# Substitutions in a minibinder against a putative SPP1-family head-tail adaptor

The target is a putative phage head-tail adaptor of the SPP1 family, from Rhodobacterales.

Target sequence: MKSGRLRRVIQIQRATNTVNDAGTPVETWADHAHLRAEVIRQEASEFVNAQGAGDVESVVFRTRYFGDVTNADRVRFRGEDFNIKTVAEIEDGRGLEIRCEKLGAG

Starting binder sequence: DWQEAFYDEFDQLVDEFGLSGWDFSRFARLVADEDAEGFREFVRRLIRENGRRSAEFTRRLRDLAASVLAAFEARQ

This is the structural model for those sequences.
Amino acid sequence: MKSGRLRRVIQIQRATNTVNDAGTPVETWADHAHLRAEVIRQEASEFVNAQGAGDVESVVFRTRYFGDVTNADRVRFRGEDFNIKTVAEIEDGRGLEIRCEKLGAG
Amino acid sequence: DWQEAFYDEFDQLVDEFGLSGWDFSRFARLVADEDAEGFREFVRRLIRENGRRSAEFTRRLRDLAASVLAAFEARQ
């Protein structure tokens, strides 16, 4: 993996679930990893007029191989949270492609 | 911003000397947190684990670490 193209750092966060004193499940997101990434934007093709939940920004991050990232994790990048949709090995296992969506409700 | 050159330089060490993505992850976390004590321990571990294989690695890592630690102090 050429390092010169991986110019951003993204934070992978992993949720843990605990139960509070009232018995209610609580999800806590914790720092899991920091990865050097190339940001490959998907074409943001539309519907700026859609109300809230219909607007999905897609971003792809390409990183060097890292053996412990799943689609249950999320990415924080530039102060924004992205849900991971897929994690795939690329370049014969030398890298990962992490496909994400940012929800526009926020 | 001040961190980007350090990330760039350490990332080159990862590629050139066969370090892992976990090594980069720990480096980046320690730099972001400005954790000088943890950073020194991390560097000592890397040198202990890798330095016998390459004096060049040890020299370059020590030079980088000095720059990182100086940046931490300049920001105090």
């Amino acid at each position: 993996m050429k390092s010169g193209r991986l110019r951003r750092v993204i934070q992978i966060q992993r949720a843990t679930n605990t139960v509070n004193d009232a018995g209610t499940p609580v999800e806590t997101w914790a720092d899991h990893a920091h990865l050097r990434a190339e940001v490959i934007r998907q074409e943001a093709s539309e519907f700026v007029n859609a109300q809230g939940a219909g607007d999905v920004e897609s971003v792809v991050f390409r990183t060097r191989y890292f053996g412990d990232v799943t689609n249950a994790d999320r990415v924080r990048f530039r102060g924004e949270d992205f849900n991971i949709k897929t994690v795939a090995e690329i370049e014969d296992g030398r890298g990962l492609e992490i496909r994400c969506e940012k929800l526009g409700a926020g | 911003d001040w961190q980007e050159a350090f990330y760039d330089e350490f990332d080159q060490l990862v590629d050139e000397f066969g370090l892992s993505g976990w090594d980069f992850s720990r480096f980046a976390r320690l730099v972001a947190d400005e954790d000088a004590e943890g950073f020194r321990e991390f560097v000592r571990r890397l040198i202990r684990e890798n330095g016998r294989r390459s004096a060049e690695f040890t020299r370059r890592l020590r030079d980088l670490a000095a720059s990182v630690l100086a940046a931490f102090e300049a920001r105090q």

All structures and binding effects described here are predicted by computation, and none has been measured.

## 1. Trp22Gln/Arg29Thr/Phe72Ile

In the Trp22Gln/Arg29Thr/Phe72Ile mutant, predicted recognition of the target is about equal to that of the starting design, which is retained. Binder Gln22 keeps the tryptophan's contact with target Phe66 but loses target Asp68. Binder Thr29 gives up the arginine's salt bridge to target Asp31, while position 72 lies outside the interface. The contacts do not explain why these losses are tolerated.

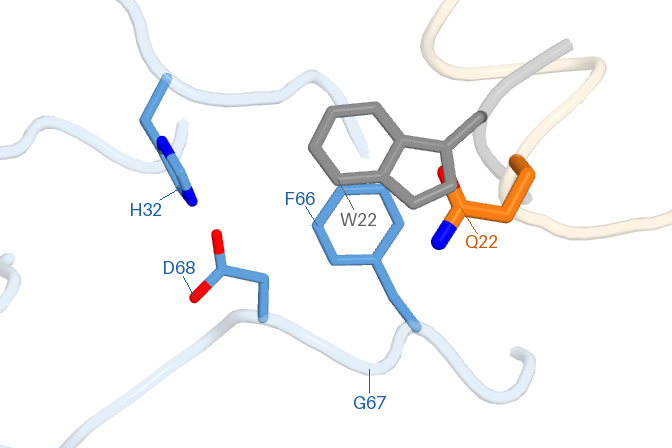
Trp22Gln near target Phe66 and Asp68, with the old side chain in gray, the new one in orange and target residues in blue. In every panel, a dashed line is a polar contact in that particular model; the text goes by what most predictions agree on, which may be fewer bonds.

## 2. Asp8Tyr/Ser25Thr/Arg29Tyr

For Asp8Tyr/Ser25Thr/Arg29Tyr, the computed outcome is negative for binding relative to the starting design. There, binder Asp8 and Arg29 pair with target Arg36 and Asp31, respectively, and binder Ser25 hydrogen-bonds to the backbone of target His34. The mutant cannot be placed reliably on the target. Replacing complementary charges with neutral rings is a plausible cause.

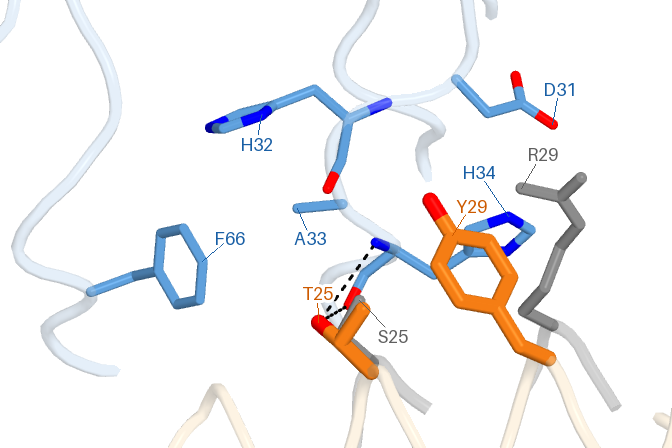
Arg29Tyr and Ser25Thr, with target Asp31, Ala33 and His34.

## 3. Asp11Glu

For this binder, Asp11Glu is predicted to help binding, and it is carried forward. In helix 1, the aspartate rests against target Arg36 and forms a salt bridge with target Arg64, whereas the glutamate bridges to Arg36. Its extra methylene may position the charge better, outweighing the lost packing of binder Val14 on target Arg64 and of binder Phe24 on target Val9 and Leu35.

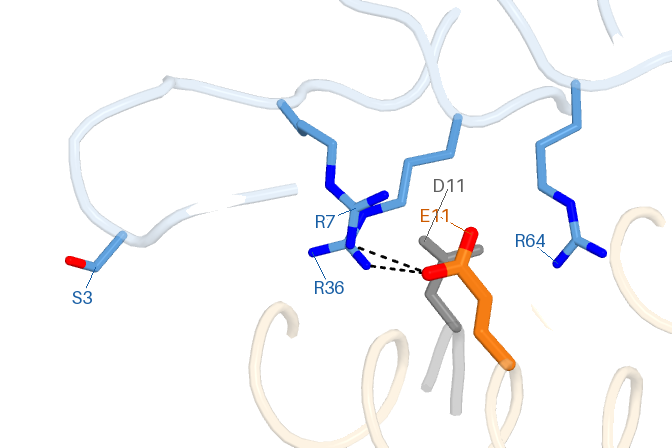
Asp11Glu, with target Arg7, Arg36 and Arg64.

## 4. Tyr7Gln

The Tyr7Gln mutant is predicted to be a far worse binder than the best design so far. Binder Tyr7, in helix 1, lies against target Val9 and Arg36, and with glutamine there is no dependable model of the complex. An aromatic ring probably covers the valine and the arginine side chain in a way that a flexible, polar amide cannot.

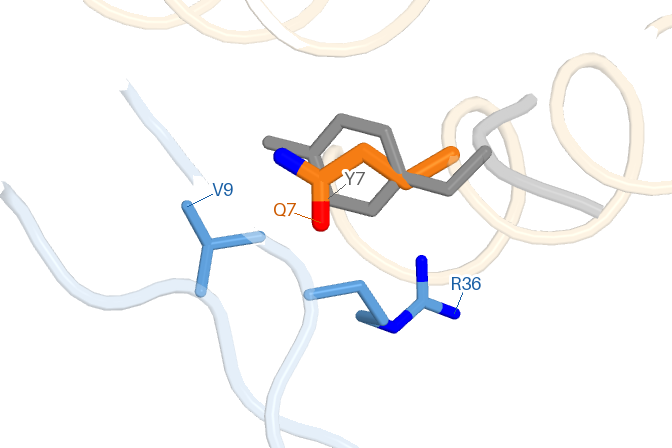
Tyr7Gln, with target Val9 and Arg36.

## 5. Glu4Tyr/Asp8Glu/Trp22Phe

The Glu4Tyr/Asp8Glu/Trp22Phe change severely hurts predicted binding. Beforehand, binder Glu4 and Asp8 pair with target Arg8 and Arg36, respectively, and binder Trp22 covers target Phe66 and Asp68. The substitutions remove one acid, lengthen another and shrink a ring. The mutant's binding mode is uncertain, and the loss cannot be assigned to any one of them.

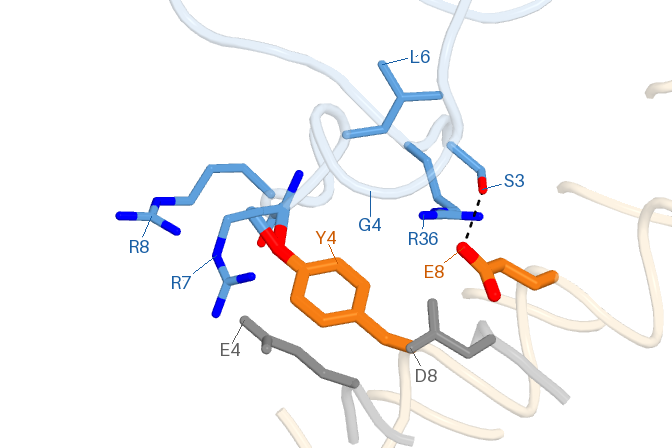
Glu4Tyr and Asp8Glu, with target Arg7, Arg8 and Arg36.

## 6. Ala5Pro/Gly21Gln

In the Ala5Pro/Gly21Gln mutant, modelled recognition improves over the best design so far, and both substitutions are kept. Binder Gly21, in helix 2, only grazes target Phe66, whereas glutamine packs against both Phe66 and target Arg64. Binder position 5 makes no lasting contact in either form. The added packing is the likelier source of the gain, although neither substitution is tested alone.

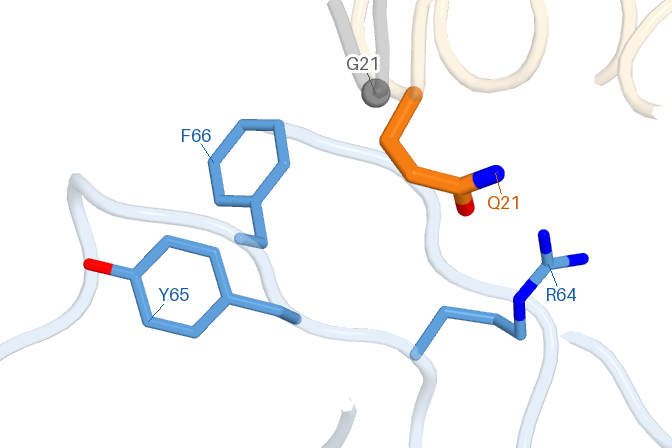
Gly21Gln, with target Arg64, Tyr65 and Phe66.

## 7. Asp1Pro/Glu4Arg

Against the best design so far, the computed outcome of Asp1Pro/Glu4Arg is negative for binding. Binder position 1, in a loop, does not engage the target. At position 4, the salt bridge to target Arg8 gives way to a positive charge near target Arg36, which suggests repulsion from this arginine-rich surface.

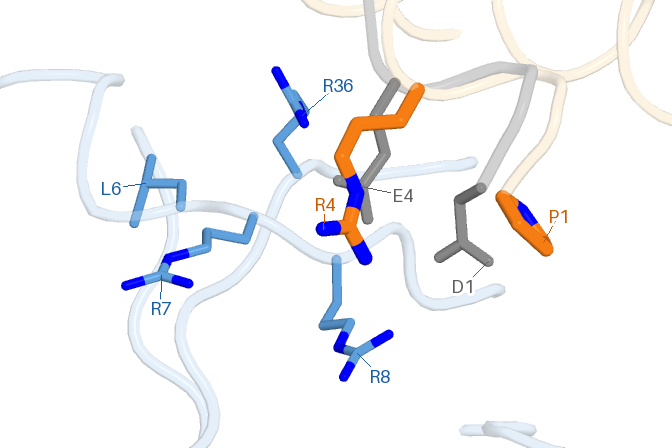
Glu4Arg and Asp1Pro, with target Arg7, Arg8 and Arg36.

## 8. Glu11Asp/Glu16Asp/Glu37Ala

For this binder, Glu11Asp/Glu16Asp/Glu37Ala is expected to hinder binding greatly. Binder Glu11 by now bridges to both target Arg36 and Arg64, and aspartate does the same. Binder positions 16 and 37 have no stable target contacts. Elsewhere, binder Asp15 loses its salt bridge to target Arg64 and binder Ser25 its packing on target Ala33, so the damage may be partly indirect.

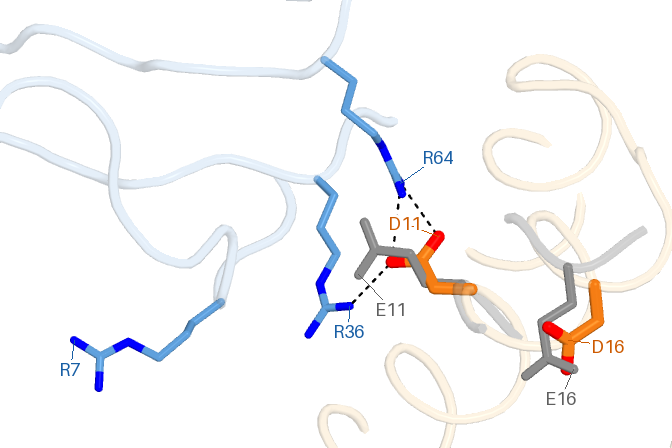
Glu11Asp and Glu16Asp, with target Arg7, Arg36 and Arg64.

## 9. Glu11Asp

With Glu11Asp alone, the mutant is predicted to be a worse binder than the best design so far. The salt bridges to target Arg36 and Arg64 persist, binder Tyr7 gains a backbone hydrogen bond with Arg36, and binder Phe24 gains contact with target His34. These contacts do not account for the decline, but it agrees with the preference for glutamate in mutant 3.

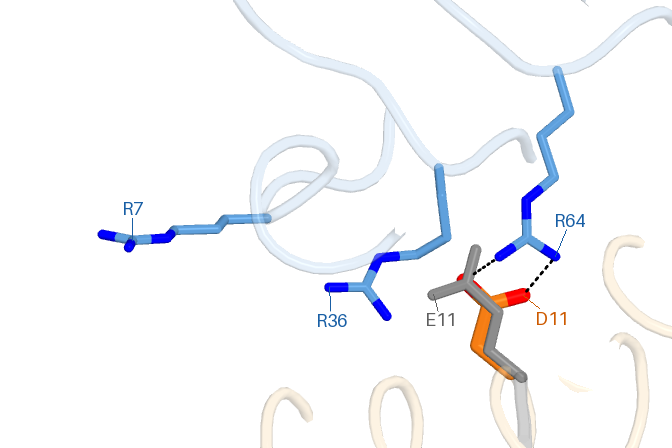
Glu11Asp, with target Arg7, Arg36 and Arg64.

## 10. Arg29Thr

The Arg29Thr change sharply hurts predicted binding. In helix 2, the arginine lies against target Asp31 and His34 and pairs with the aspartate's charge. Threonine touches and hydrogen-bonds to His34 but leaves Asp31 unattended, and binder Tyr7 also loses its packing on target Arg36. Length and positive charge appear important here, although the same substitution is tolerated in mutant 1, so its cost seems to depend on the surrounding sequence.

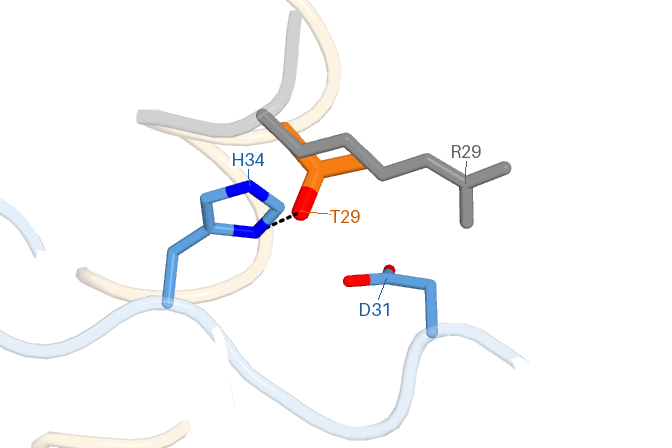
Arg29Thr, with target Asp31 and His34.

## 11. Glu4Asp/Glu11Lys/Asp15Ser

In the Glu4Asp/Glu11Lys/Asp15Ser mutant, predicted recognition is far poorer than in the best design so far, and no reliable complex emerges. The original acids pair with target arginines: binder Glu4 with Arg8, binder Glu11 with Arg36 and Arg64, and binder Asp15 with Arg64. Reversing one charge and removing another probably spoils the electrostatic match of helix 1.

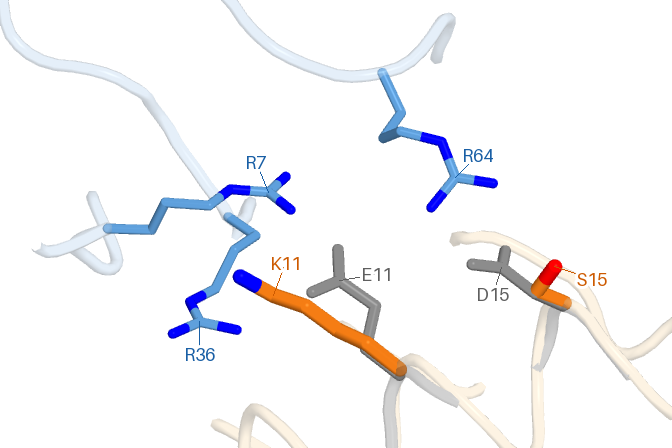
Glu11Lys and Asp15Ser, with the mutant superimposed on the earlier design's pose beside target Arg7, Arg36 and Arg64.

## 12. Glu4Asp

The computed outcome of Glu4Asp is essentially flat for binding, and Glu4 stays in the binder. The shorter acid loses the salt bridge to target Arg8 and only brushes target Arg7 and Arg36. That particular bridge therefore seems dispensable, at least while the position remains negatively charged.

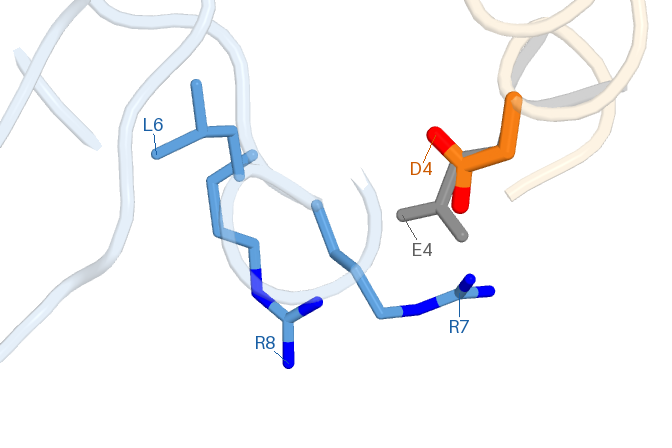
Glu4Asp, with target Leu6, Arg7 and Arg8.

## 13. Trp22Gly

For this binder, Trp22Gly is predicted to hinder binding. The tryptophan in helix 2 covers target Phe66 and Asp68, whereas glycine scarcely reaches Phe66. A new salt bridge from binder Glu4 to target Arg36 does not compensate. Lost packing is a likely cause, and glycine may also loosen the helix.

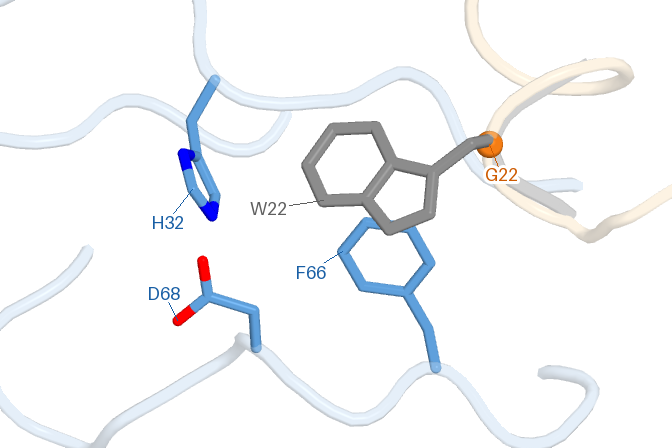
Trp22Gly, with target His32, Phe66 and Asp68.

## 14. Glu11Asp/Trp22Arg/Ala32Ile

The Glu11Asp/Trp22Arg/Ala32Ile mutant is modelled as a better binder than the best design so far, and all three substitutions are carried forward. Binder Asp11 keeps the salt bridge to target Arg36 but not to Arg64, and binder Arg22 keeps contact with target Phe66 but not Asp68. Binder Ile32 lightly touches target Val9 and His34, where alanine makes no lasting contact.

The contacts offer no clear reason for the gain. Because Glu11Asp alone is unfavorable, the benefit presumably comes from one or both helix 2 substitutions, or from the combination.

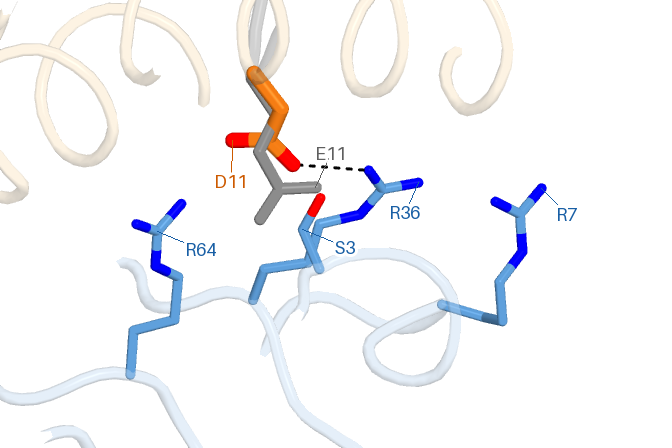
Glu11Asp, with target Ser3, Arg7, Arg36 and Arg64.

## 15. Asp8Asn/Val14Phe/Gln21Phe

The Asp8Asn/Val14Phe/Gln21Phe change greatly hurts computed binding and leaves the binder's placement unresolved. Before it, binder Asp8 bridges to target Arg7 and Arg36, while target Arg64 is contacted by binder Gln21 and, marginally, Val14. Neutralizing the acid could be responsible, as could crowding bulky rings around Arg64.

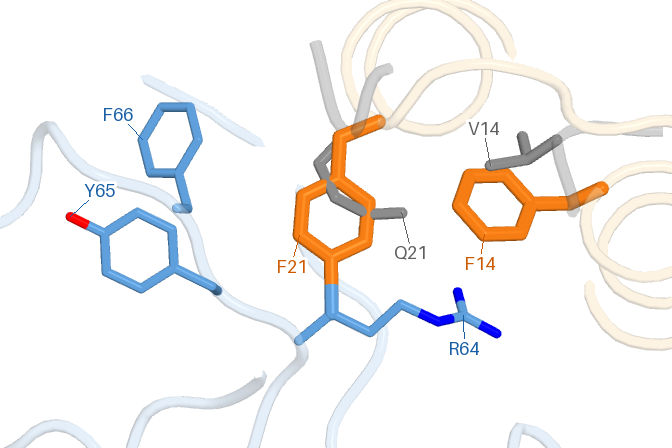
Gln21Phe and Val14Phe, with target Arg64, Tyr65 and Phe66.

## 16. Glu41Arg

In the Glu41Arg mutant, predicted recognition roughly equals that of the best design so far, and the substitution is not kept. Neither side chain at this helix 3 position engages the target, which probably explains why even a charge reversal is tolerated.

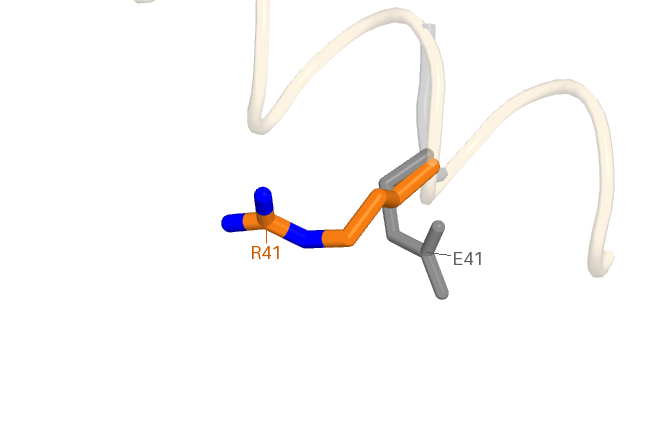
Glu41Arg, with no target residue near enough to be drawn.

## 17. Tyr7Ile/Phe24Trp/Ala28Leu

For Tyr7Ile/Phe24Trp/Ala28Leu, the computed outcome is strongly negative for binding. Binder positions 7 and 24 both keep target Arg36 but lose target Val9, and the tryptophan extends to target Leu35, Arg64 and Phe66. Binder Leu28 contacts target His34, Leu35 and Arg36, and binder Ile32 settles against target Val9.

Meanwhile, binder Gln21 and Arg22 lose their packing on target Arg64 and Phe66, respectively. The larger ring may displace them, and removing the tyrosine may be costly, as in mutant 4.

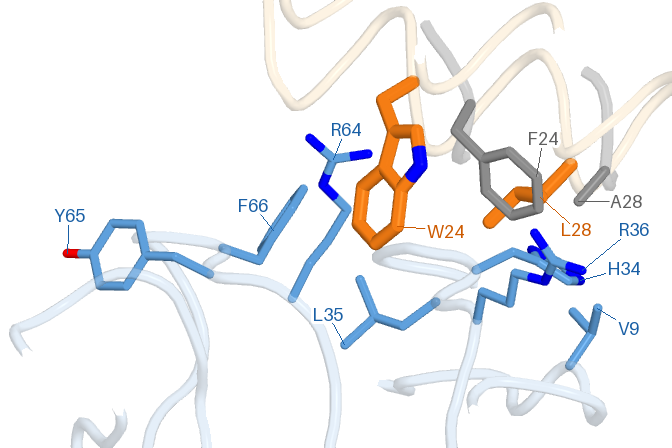
Phe24Trp and Ala28Leu, with target Val9, His34, Leu35, Arg36, Arg64 and Phe66.

## 18. Glu4Asp/Tyr7Phe/Arg29Thr

For this binder, Glu4Asp/Tyr7Phe/Arg29Thr is predicted to hinder binding severely. Binder Phe7 preserves the packing on target Val9 and Arg36 and adds a backbone hydrogen bond with the latter, while binder Phe24 gains target His34 and Leu35. However, binder Asp4 loses target Arg8, and binder Thr29 abandons target Asp31, making only a hydrogen bond to His34. Mutants 10 and 12 point to Arg29Thr as the likeliest cause, while the effect of Tyr7Phe alone is unknown.

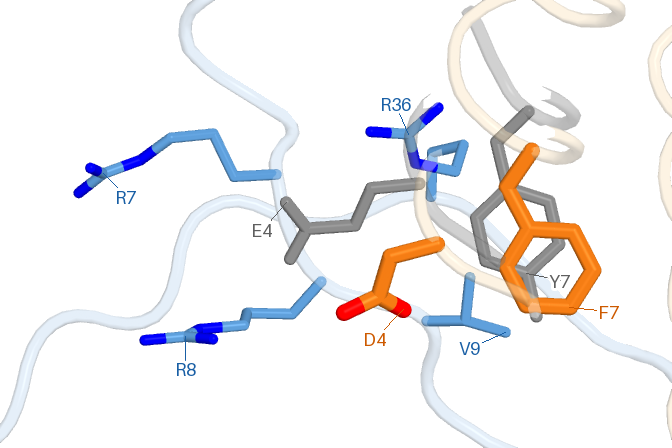
Tyr7Phe and Glu4Asp, with target Arg7, Arg8, Val9 and Arg36.

## 19. Ala28Leu/Asp63Ser/Arg75Asn

The Ala28Leu/Asp63Ser/Arg75Asn mutant is predicted to be a better binder than the best design so far, and its substitutions are kept. Binder Ala28 only skims target Val9 and His34, whereas leucine packs against both and against target Leu35 and Arg36. Binder Ile32 also closes onto target Val9, binder Asp11 switches from target Arg36 to Arg64, and binder Ser25 loses its packing on target His34.

Binder positions 63 and 75, in helix 4, lie outside the interface. Better nonpolar filling by leucine is thus the likely explanation, although it is not tested alone and does not rescue mutant 17.

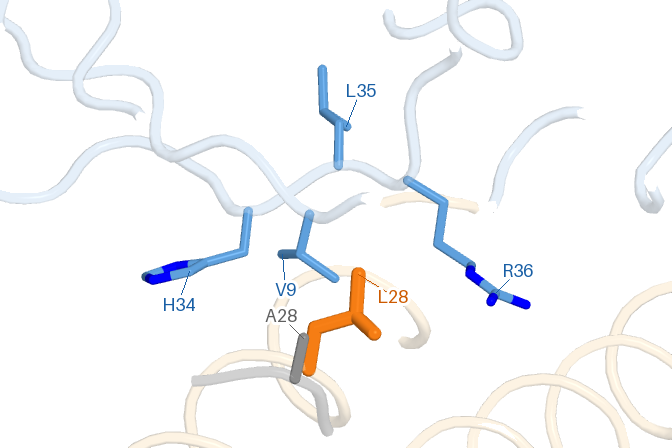
Ala28Leu, with target Val9, His34, Leu35 and Arg36.

## The final design and what the target favors

Mutant 19 is the best design overall, with a confidently modelled interface and far better predicted binding than the starting design. Its net change is Ala5Pro/Gly21Gln/Trp22Arg/Ala28Leu/Ala32Ile/Asp63Ser/Arg75Asn.

Final binder sequence: DWQEPFYDEFDQLVDEFGLSQRDFSRFLRLVIDEDAEGFREFVRRLIRENGRRSAEFTRRLRSLAASVLAAFEANQ

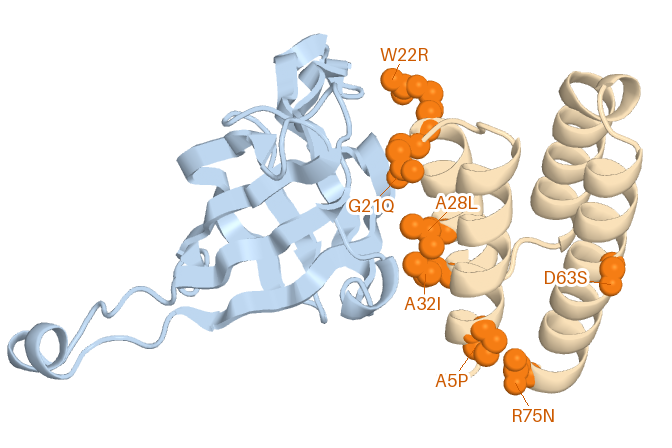
The final complex, with the target in pale blue, the binder in pale orange and side chains that differ from the starting design as orange spheres.

The predictions favor an acidic face on binder helix 1, opposite the target's arginines. In the final model, binder Glu4 and Asp8 pair with target Arg7, Asp8 also with target Arg36, and binder Asp11 and Asp15 with target Arg64. Either acid serves at position 4. At position 11, glutamate is preferred in direct comparisons, although the final design carries aspartate. Among these charges, binder position 7 appears to need an aromatic ring against target Val9 and Arg36.

On helix 2, the predictions favor nonpolar packing: binder Phe24 on target Arg36, binder Leu28 across target Val9 and His34 to Arg36, and binder Ile32 on target Val9. Around this patch, binder Arg29 pairs with target Asp31, binder Ser25 hydrogen-bonds to the backbone of target His34, and binder Gln21 rests on target Arg64. Binder position 22 seems to need enough length to reach target Phe66, but not necessarily a ring.

The clearest things to avoid, on predictions for single substitutions, are glutamine at binder position 7, glycine at 22 and threonine at 29. Combined mutants argue less directly against neutralizing or reversing the interface acids of helix 1, and against adding aromatic bulk around target Arg64.